A tryptophan on one of the target's helices is the landmark of this site, where it sits among other aromatic rings and a mix of acidic and basic side chains. The target is an HNH domain-containing protein from Dothideomycetes, and its partner is a 63-residue minibinder. All structures and binding effects here are predicted by computer, not measured in a laboratory.

Target sequence: MISEDEIANYEDFRDCVSELLISRLSGTAGKKKKKASKGRKNEIKSVKRPEQDQEDNDALTADLGETIEYLASEIFPSLPDDLRILSYSDIQNDAQLAGKYSVPLDSDIYEDLLQPMPLSVSDSLTSYGLLSDPTDLPRLLEPVFTSYITSRTAAPPEFAPSSRATECEICEREHLPLTYHHLIPRAVHAKVVKRGWHASWELNKVAWLCRACHSFVHRLATNEELAKEWYSIELLLERDDVQKWAVWVSKVRWKAK

Starting binder: MTIQEQLKARLKKLFEENPADDKESFFQLMDDSIDILKEEFGLSQHEAYTEFFDFAEEYFEEN

Folding the sequences together gives this model.
């Protein structure tokens, strides 16, 4: 049974199963599969039936979607709860979970995933010609789990570290060294998530600031205040004191040091 | 003298006694000025920075 909270994860898992089946049937190393198919056809040579070969291929192709859905629906519910709801935010907020579902999986963790799996999975894979020996099931499914975990733990694109800016994002000067500023300071990440102020995938947003502006921002507000109230450049620039600083610092000439 | 005039006089004295000719001396002067404005004139931190930069802009334009 797949709960409403698990639907997105289930669909990602099903897509990983789909990629496995398509890869195996399309024969990325496919000369061996074609030989096996042709060898099986040749072994059944009491009757040579091109129509039966096409009918078998058409039947397999026609029910491929049903096979994918069946396998995914049999495998996914057998997985641990923490894997069925796995997300990027989970591994950012839980080091033990991040270690548990680090790819490639530790062999004992992977064996624990396979232990509760219904025999119908192995039987179905054998029946569709994707598995010749039940002891090969772990090797066959390993890419499915690797792809699923990788997909579920990848940083969302809008929250990945951005390109380095060419100018300070507060004072707009271009020829000063820039450092990055965590808009939500690292020291308070745990508090922010616990209090629900930001999603965990938002915690790594940065702004590129010259050293003077970086120092100024940390003088204006505590780490908690930055995280709660001033967590974007747009918000900082709304402050009159920041605006006055930005104008002043762009005009000042310090002695070269 | 008005409170505004007292504030500016106090900051002028501090700036004259503590010349700021590099980043580190400027931040020290700023920190000291903010402390004075908060402790002696009762400003909030936001108000203190606003008054400091208004004064600093005027002071450094004339020098």
């Amino acid at each position: 049974m797949i709960s409403e909270d698990e639907i997105a994860n289930y669909e990602d898992f099903r897509d990983c199963v789909s990629e496995l089946l398509i890869s195996r049937l399309s024969g990325t190393a496919g000369k061996k599969k074609k030989k096996a198919s042709k060898g099986r056809k040749n072994e059944i040579k009491s009757v040579k039936r091109p129509e039966q070969d096409q009918e078998d291929n058409d039947a397999l192709t026609a029910d491929l979607g049903e096979t994918i859905e069946y396998l995914a629906s049999e495998i996914f519910p057998s997985l641990p709860d923490d894997l069925r709801i796995l997300s990027y935010s989970d591994i950012q907020n839980d080091a033990q979970l991040a270690g548990k579902y680090s790819v490639p999986l530790d062999s004992d963790i992977y064996e624990d995933l396979l232990q509760p799996m219904p025999l119908s999975v192995s039987d179905s894979l054998t029946s569709y010609g994707l598995l010749s020996d039940p002891t090969d099931l772990p090797r066959l499914l390993e890419p499915v789990f690797t792809s699923y975990i990788t997909s579920r733990t990848a940083a969302p694109p809008e929250f990945a570290p951005s390109s380095r800016a060419t100018e300070c994002e507060i004072c707009e000067r271009e020829h000063l060294p820039l450092t990055y500023h965590h808009l939500i300071p690292r020291a308070v990440h745990a508090k922010v998530v616990k209090r629900g102020w930001h999603a965990s995938w938002e915690l790594n947003k940065v702004a590129w600031l010259c050293r003077a502006c970086h120092s100024f921002v940390h003088r204006l507000a505590t780490n908690e205040e930055l995280a709660k109230e001033w967590y974007s450049i747009e918000l900082l620039l709304e402050r009159d004191d920041v605006q006055k600083w930005a104008v002043w610092v762009s005009k000042v000439r310090w002695k070269a040091k | 003298m008005t409170i505004q005039e007292q504030l500016k006089a106090r900051l002028k004295k501090l700036f004259e006694e503590n010349p700021a000719d590099d980043k580190e001396s400027f931040f020290q002067l700023m920190d000291d000025s903010i402390d004075i404005l908060k402790e002696e004139f009762g400003l909030s931190q936001h108000e203190a920075y606003t008054e400091f930069f208004d004064f600093a802009e005027e002071y450094f334009e004339e020098n």

That tryptophan is the target's W248, and the binder approaches the site mainly with its second and third helices. Each mutation is made in the running best, initially the starting binder, and is kept only if predicted binding improves.

## Mutant 1: F26Y

Swapped into the running best, F26Y leaves predicted binding essentially unchanged. In helix 2, the binder's F26 rests against target W248 and W254. Tyrosine keeps these contacts and reaches V252 as the pose shifts. Either ring seems to suit this aromatic patch.

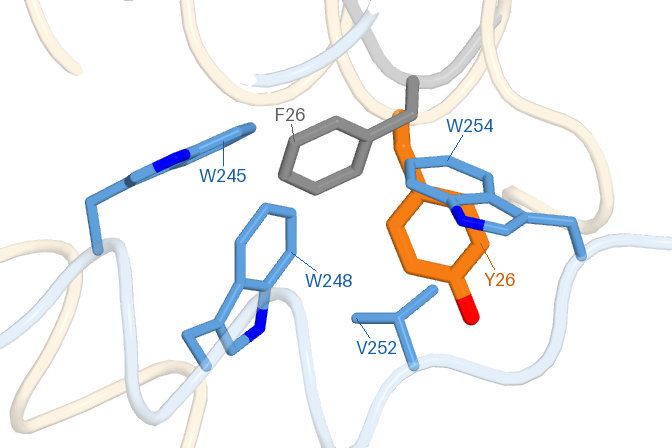
F26Y near W245, W248, V252 and W254, with the old side chain gray, the new one orange and target residues blue. Dashes in these pictures mark polar contacts in a single prediction; some don't hold up in repeat predictions, and the text doesn't count them.

## Mutant 2: Q45Y

The computed outcome of Q45Y is negative for binding. In helix 3, the binder's Q45 hydrogen-bonds to the backbone of target L220. The mutant cannot be placed reliably, but a rigid, bulky tyrosine probably struggles to replace that flexible amide.

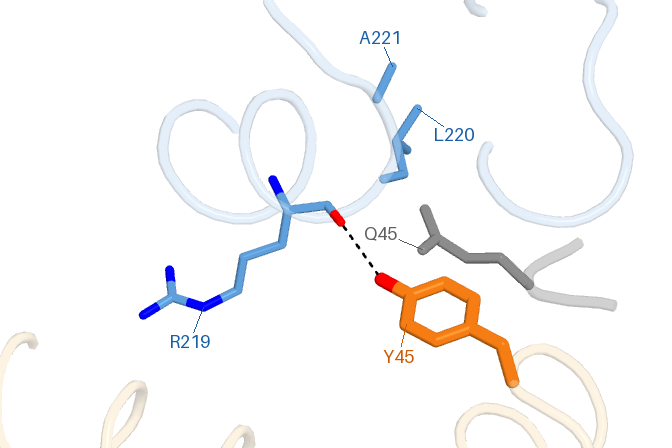
Q45Y beside target R219, L220 and A221.

## Mutant 3: D31G

Predicted binding after D31G is worse than that of the running best. The binder's D31 forms a salt bridge with target R219, and the mutant has no trustworthy pose. Glycine removes the charge and tends to loosen helices, so either effect could be responsible.

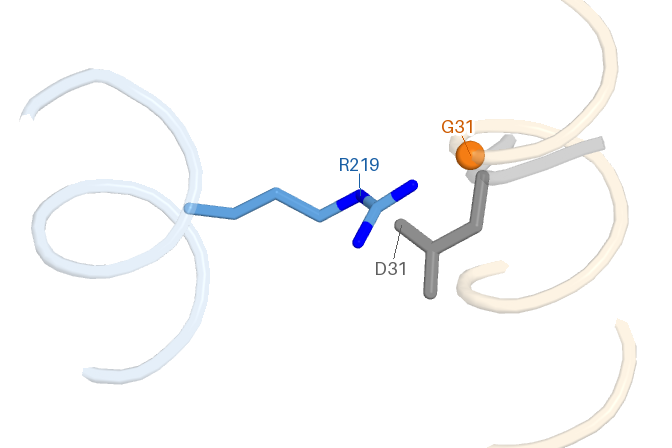
D31G opposite target R219.

## Mutant 4: Y49Q

The Y49Q change is expected to impair binding. From helix 3, the binder's Y49 lies against target F216, L220 and D241. The mutant's placement is uncertain, though glutamine plausibly lacks the broad, nonpolar face needed to cover F216 and L220.

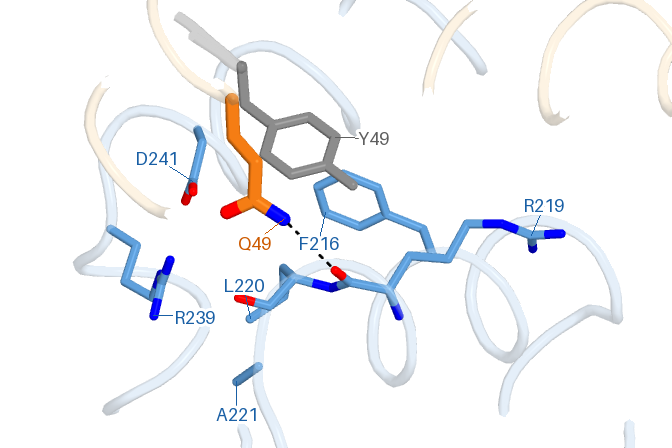
Y49Q among target F216, R219, L220, A221, R239 and D241.

## Mutant 5: F27V

Against the running best, F27V computes as a loss. The binder's F27 extends from helix 2 to target A212, S215, F216, R219 and W245. No dependable pose emerges with valine, which is probably too short to fill that space.

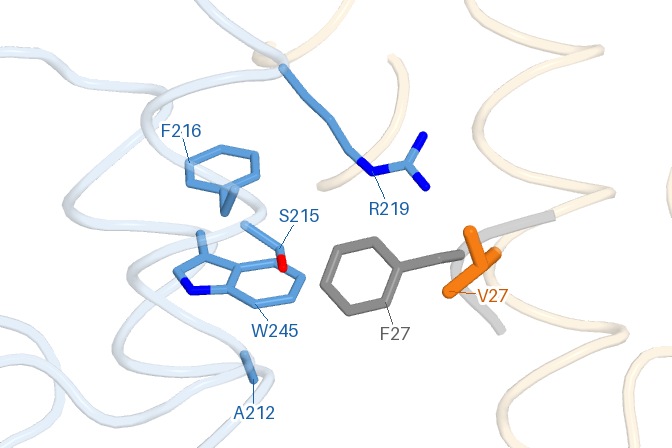
F27V with target A212, S215, F216, R219 and W245.

## Mutant 6: F53H

Modelled binding after F53H is far worse. In helix 3, the binder's F53 nestles among target F216, K244, W245 and W248. The mutant's pose is unresolved. Histidine retains a ring, but its polar nitrogens likely suit this largely hydrophobic pocket poorly.

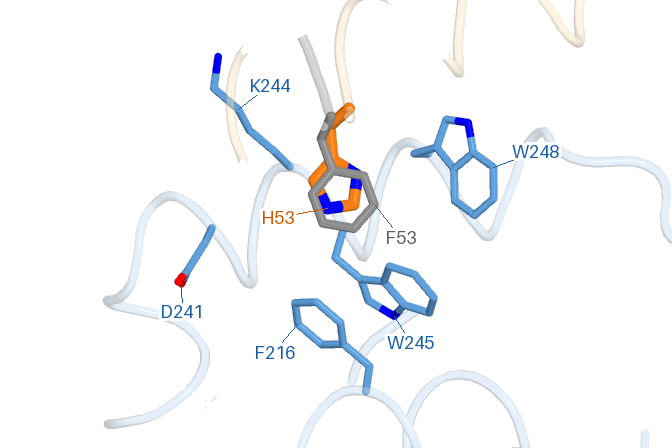
F53H amid target F216, D241, K244, W245 and W248.

## Mutant 7: D21W

Introducing D21W makes little difference to predicted binding. The binder's loop residue D21 meets target K255 through packing, a salt bridge and a backbone-to-backbone hydrogen bond. Tryptophan loses only the salt bridge, while binder H46 gains contact with target D240. The charge pair appears dispensable.

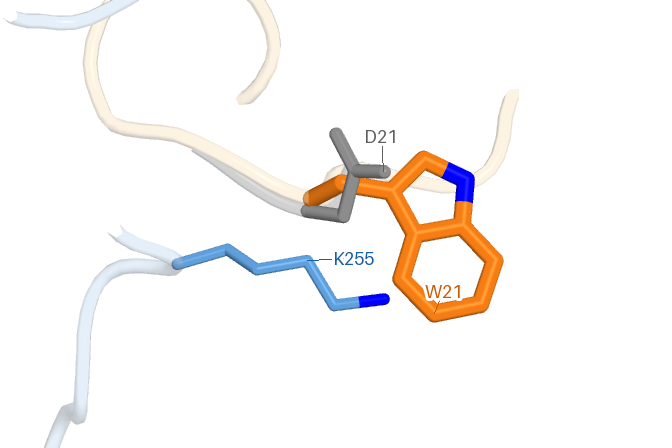
D21W beside target K255, with the old binder laid onto the new pose.

## Mutant 8: H46N

The computed outcome of H46N is flat. In helix 3, the binder's H46 hydrogen-bonds to target D241, whereas asparagine only grazes D240 and D241. Binder K23 also comes near the like-charged target R211. The histidine's hydrogen bond seems to contribute little.

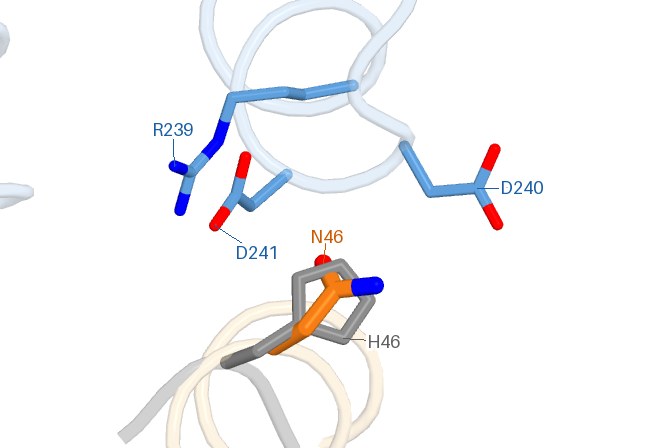
H46N near target R239, D240 and D241.

## Mutant 9: T50V

Predicted binding after T50V is better, making this the running best. In helix 3, the binder's T50 touches target K244. Valine also reaches D240 and D241, and binder H46 settles against D240. Replacing a hydroxyl with a methyl may improve packing on the carbon portions of these charged residues.

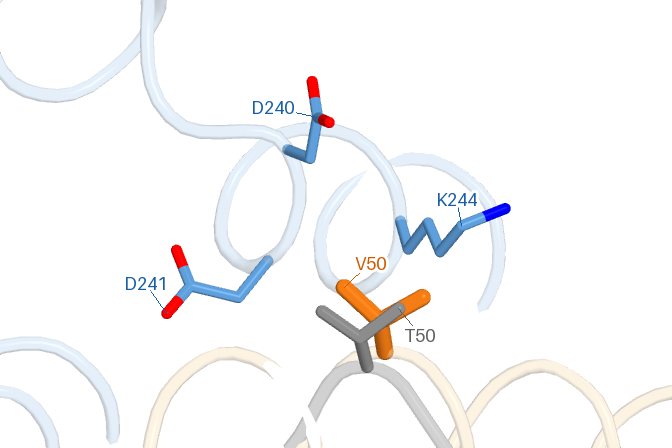
T50V facing target D240, D241 and K244.

## Mutant 10: F53V

Placed in the running best, F53V severely impairs predicted binding. The phenylalanine's contacts with target F216, K244, W245 and W248 give way to an uncertain pose. Valine is hydrophobic but short, so the pocket apparently needs reach as well as nonpolar character.

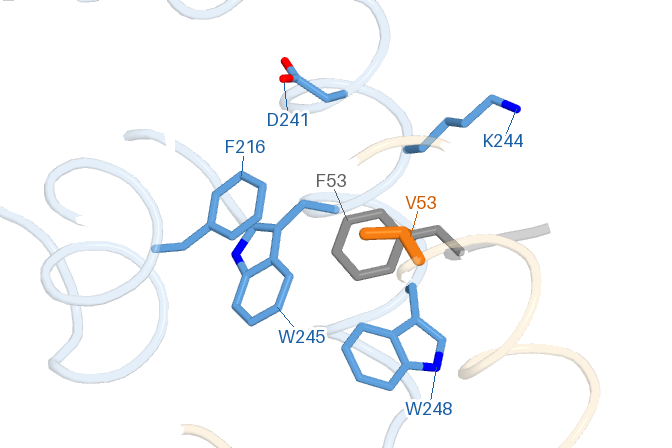
F53V amid target F216, D241, K244, W245 and W248.

## Mutant 11: H46E

H46E computes as neutral for binding. Histidine contacts target D240 and D241 and hydrogen-bonds to the latter. Glutamate still touches D241 and bonds to the D240 backbone, but brings negative charge near both, and binder D54 stops packing against target K244. Together with H46N, this suggests a tolerant position.

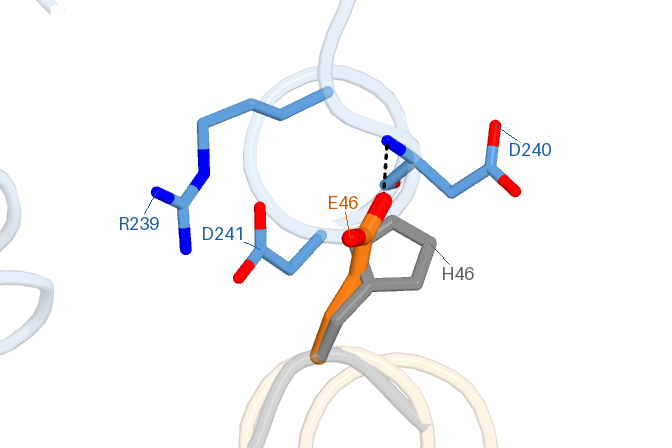
H46E near target R239, D240 and D241, with the old binder laid onto the new pose.

## Mutant 12: F53L

Modelled binding after F53L surpasses that of the running best, and the mutation is kept. Leucine retains target F216, K244 and W245 and adds D241, although both it and binder A56 lose W248. Elsewhere, binder F26 gains W245, Y49 gains R219, and Q45 bonds to the R219 backbone. Longer than valine and less bulky than phenylalanine, leucine may fill the pocket while letting its neighbors settle closer.

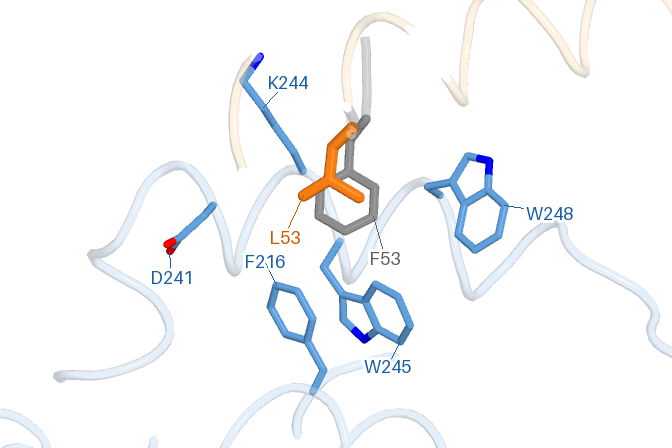
F53L amid target F216, D241, K244, W245 and W248.

## Mutant 13: E57P

Adding E57P boosts predicted binding, so it is carried forward. In helix 3, the binder trades E57's salt bridge with target K251 for a proline against W248. Binder L53 and A56 regain W248 and H46 hydrogen-bonds to D240, while K23 loses A212 and D54 loses packing against K244. Proline usually disrupts helices, but near the chain's end, better coverage of the tryptophan may outweigh that cost.

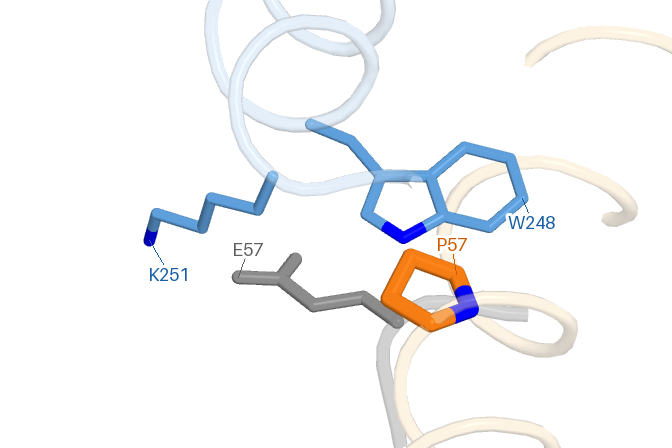
E57P beside target W248 and K251.

## Mutant 14: L53M

The computed effect of L53M is unfavorable. Methionine keeps target K244, W245 and W248 but loses leucine's contacts with F216 and D241. Binder A56 leaves W248, M30 gains W245, and H46 turns from D240 to R239. The unbranched, flexible side chain probably fills the F216 side of the pocket less well.

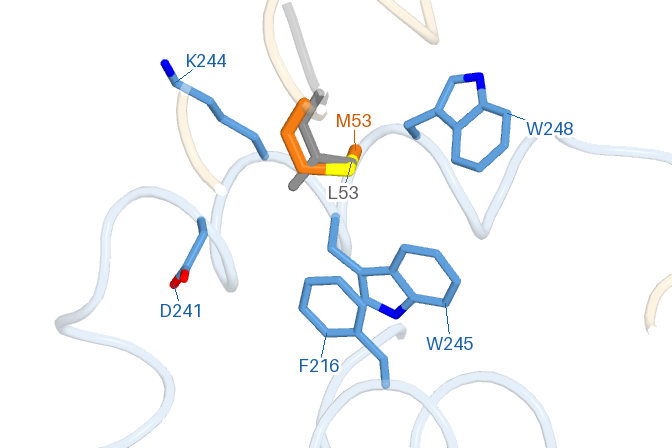
L53M amid target F216, D241, K244, W245 and W248.

## Mutant 15: A56V

Predicted binding after A56V is better, giving a new running best. Alanine and valine both touch target W248 from helix 3. Binder L53 loses that tryptophan, and K23 moves away from the like-charged target R211. The contacts offer no clear explanation, though valine may cover more of the ring.

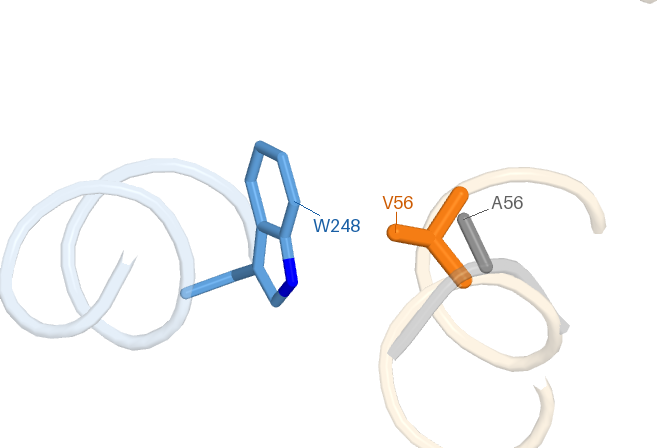
A56V against target W248.

## Mutant 16: Y49N

Swapped into the running best, Y49N weakens predicted binding. Tyrosine lies against target F216, R219, L220 and D241. Asparagine hydrogen-bonds to D241 and the L220 backbone but packs only against D241, and binder Q45 loses its own bond to L220. As with glutamine, a polar amide seems a poor substitute for the ring.

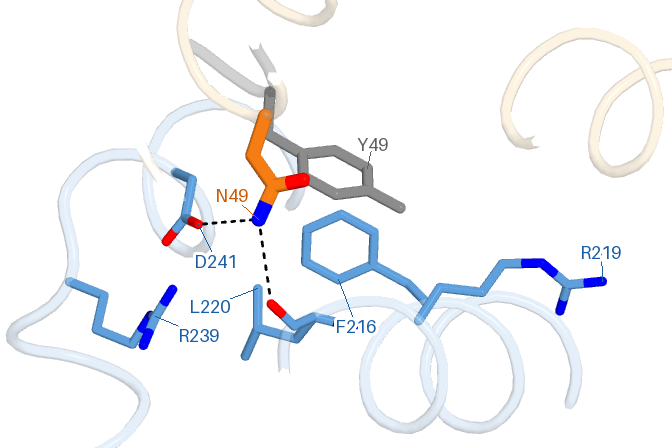
Y49N among target F216, R219, L220, R239 and D241.

## The overall best

The best design combines T50V, F53L, A56V and E57P. Its modelled interface is confident, and its predicted binding is far better than the starting binder's.

Final binder: MTIQEQLKARLKKLFEENPADDKESFFQLMDDSIDILKEEFGLSQHEAYVEFLDFVPEYFEEN

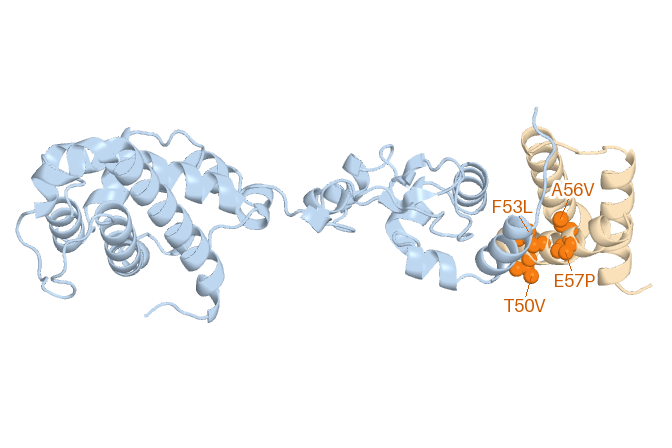
The final complex, with the target pale blue, the binder pale orange and side chains that differ from the start as orange spheres.

## What this target wants

The predictions favor a well-fitted hydrophobic core against target F216, W245 and W248. Binder position 53 is especially sensitive: leucine does best, phenylalanine and methionine trail it, and histidine and valine are very costly. Large rings are preferred at 27 and 49 over the smaller replacements tried, while 26 accepts phenylalanine or tyrosine. Compact nonpolar residues are favored around this core, with valine at 50 against target K244, and valine at 56 and proline at 57 against W248.

Among the binder's polar residues, the predictions favor keeping D31 opposite target R219 and Q45 beside the L220 backbone, avoiding glycine at the former and tyrosine at the latter. Positions 21 and 46 appear forgiving. Above all, they argue against leaving the core underfilled or exchanging its packing for polar side chains, even ones that form new hydrogen bonds.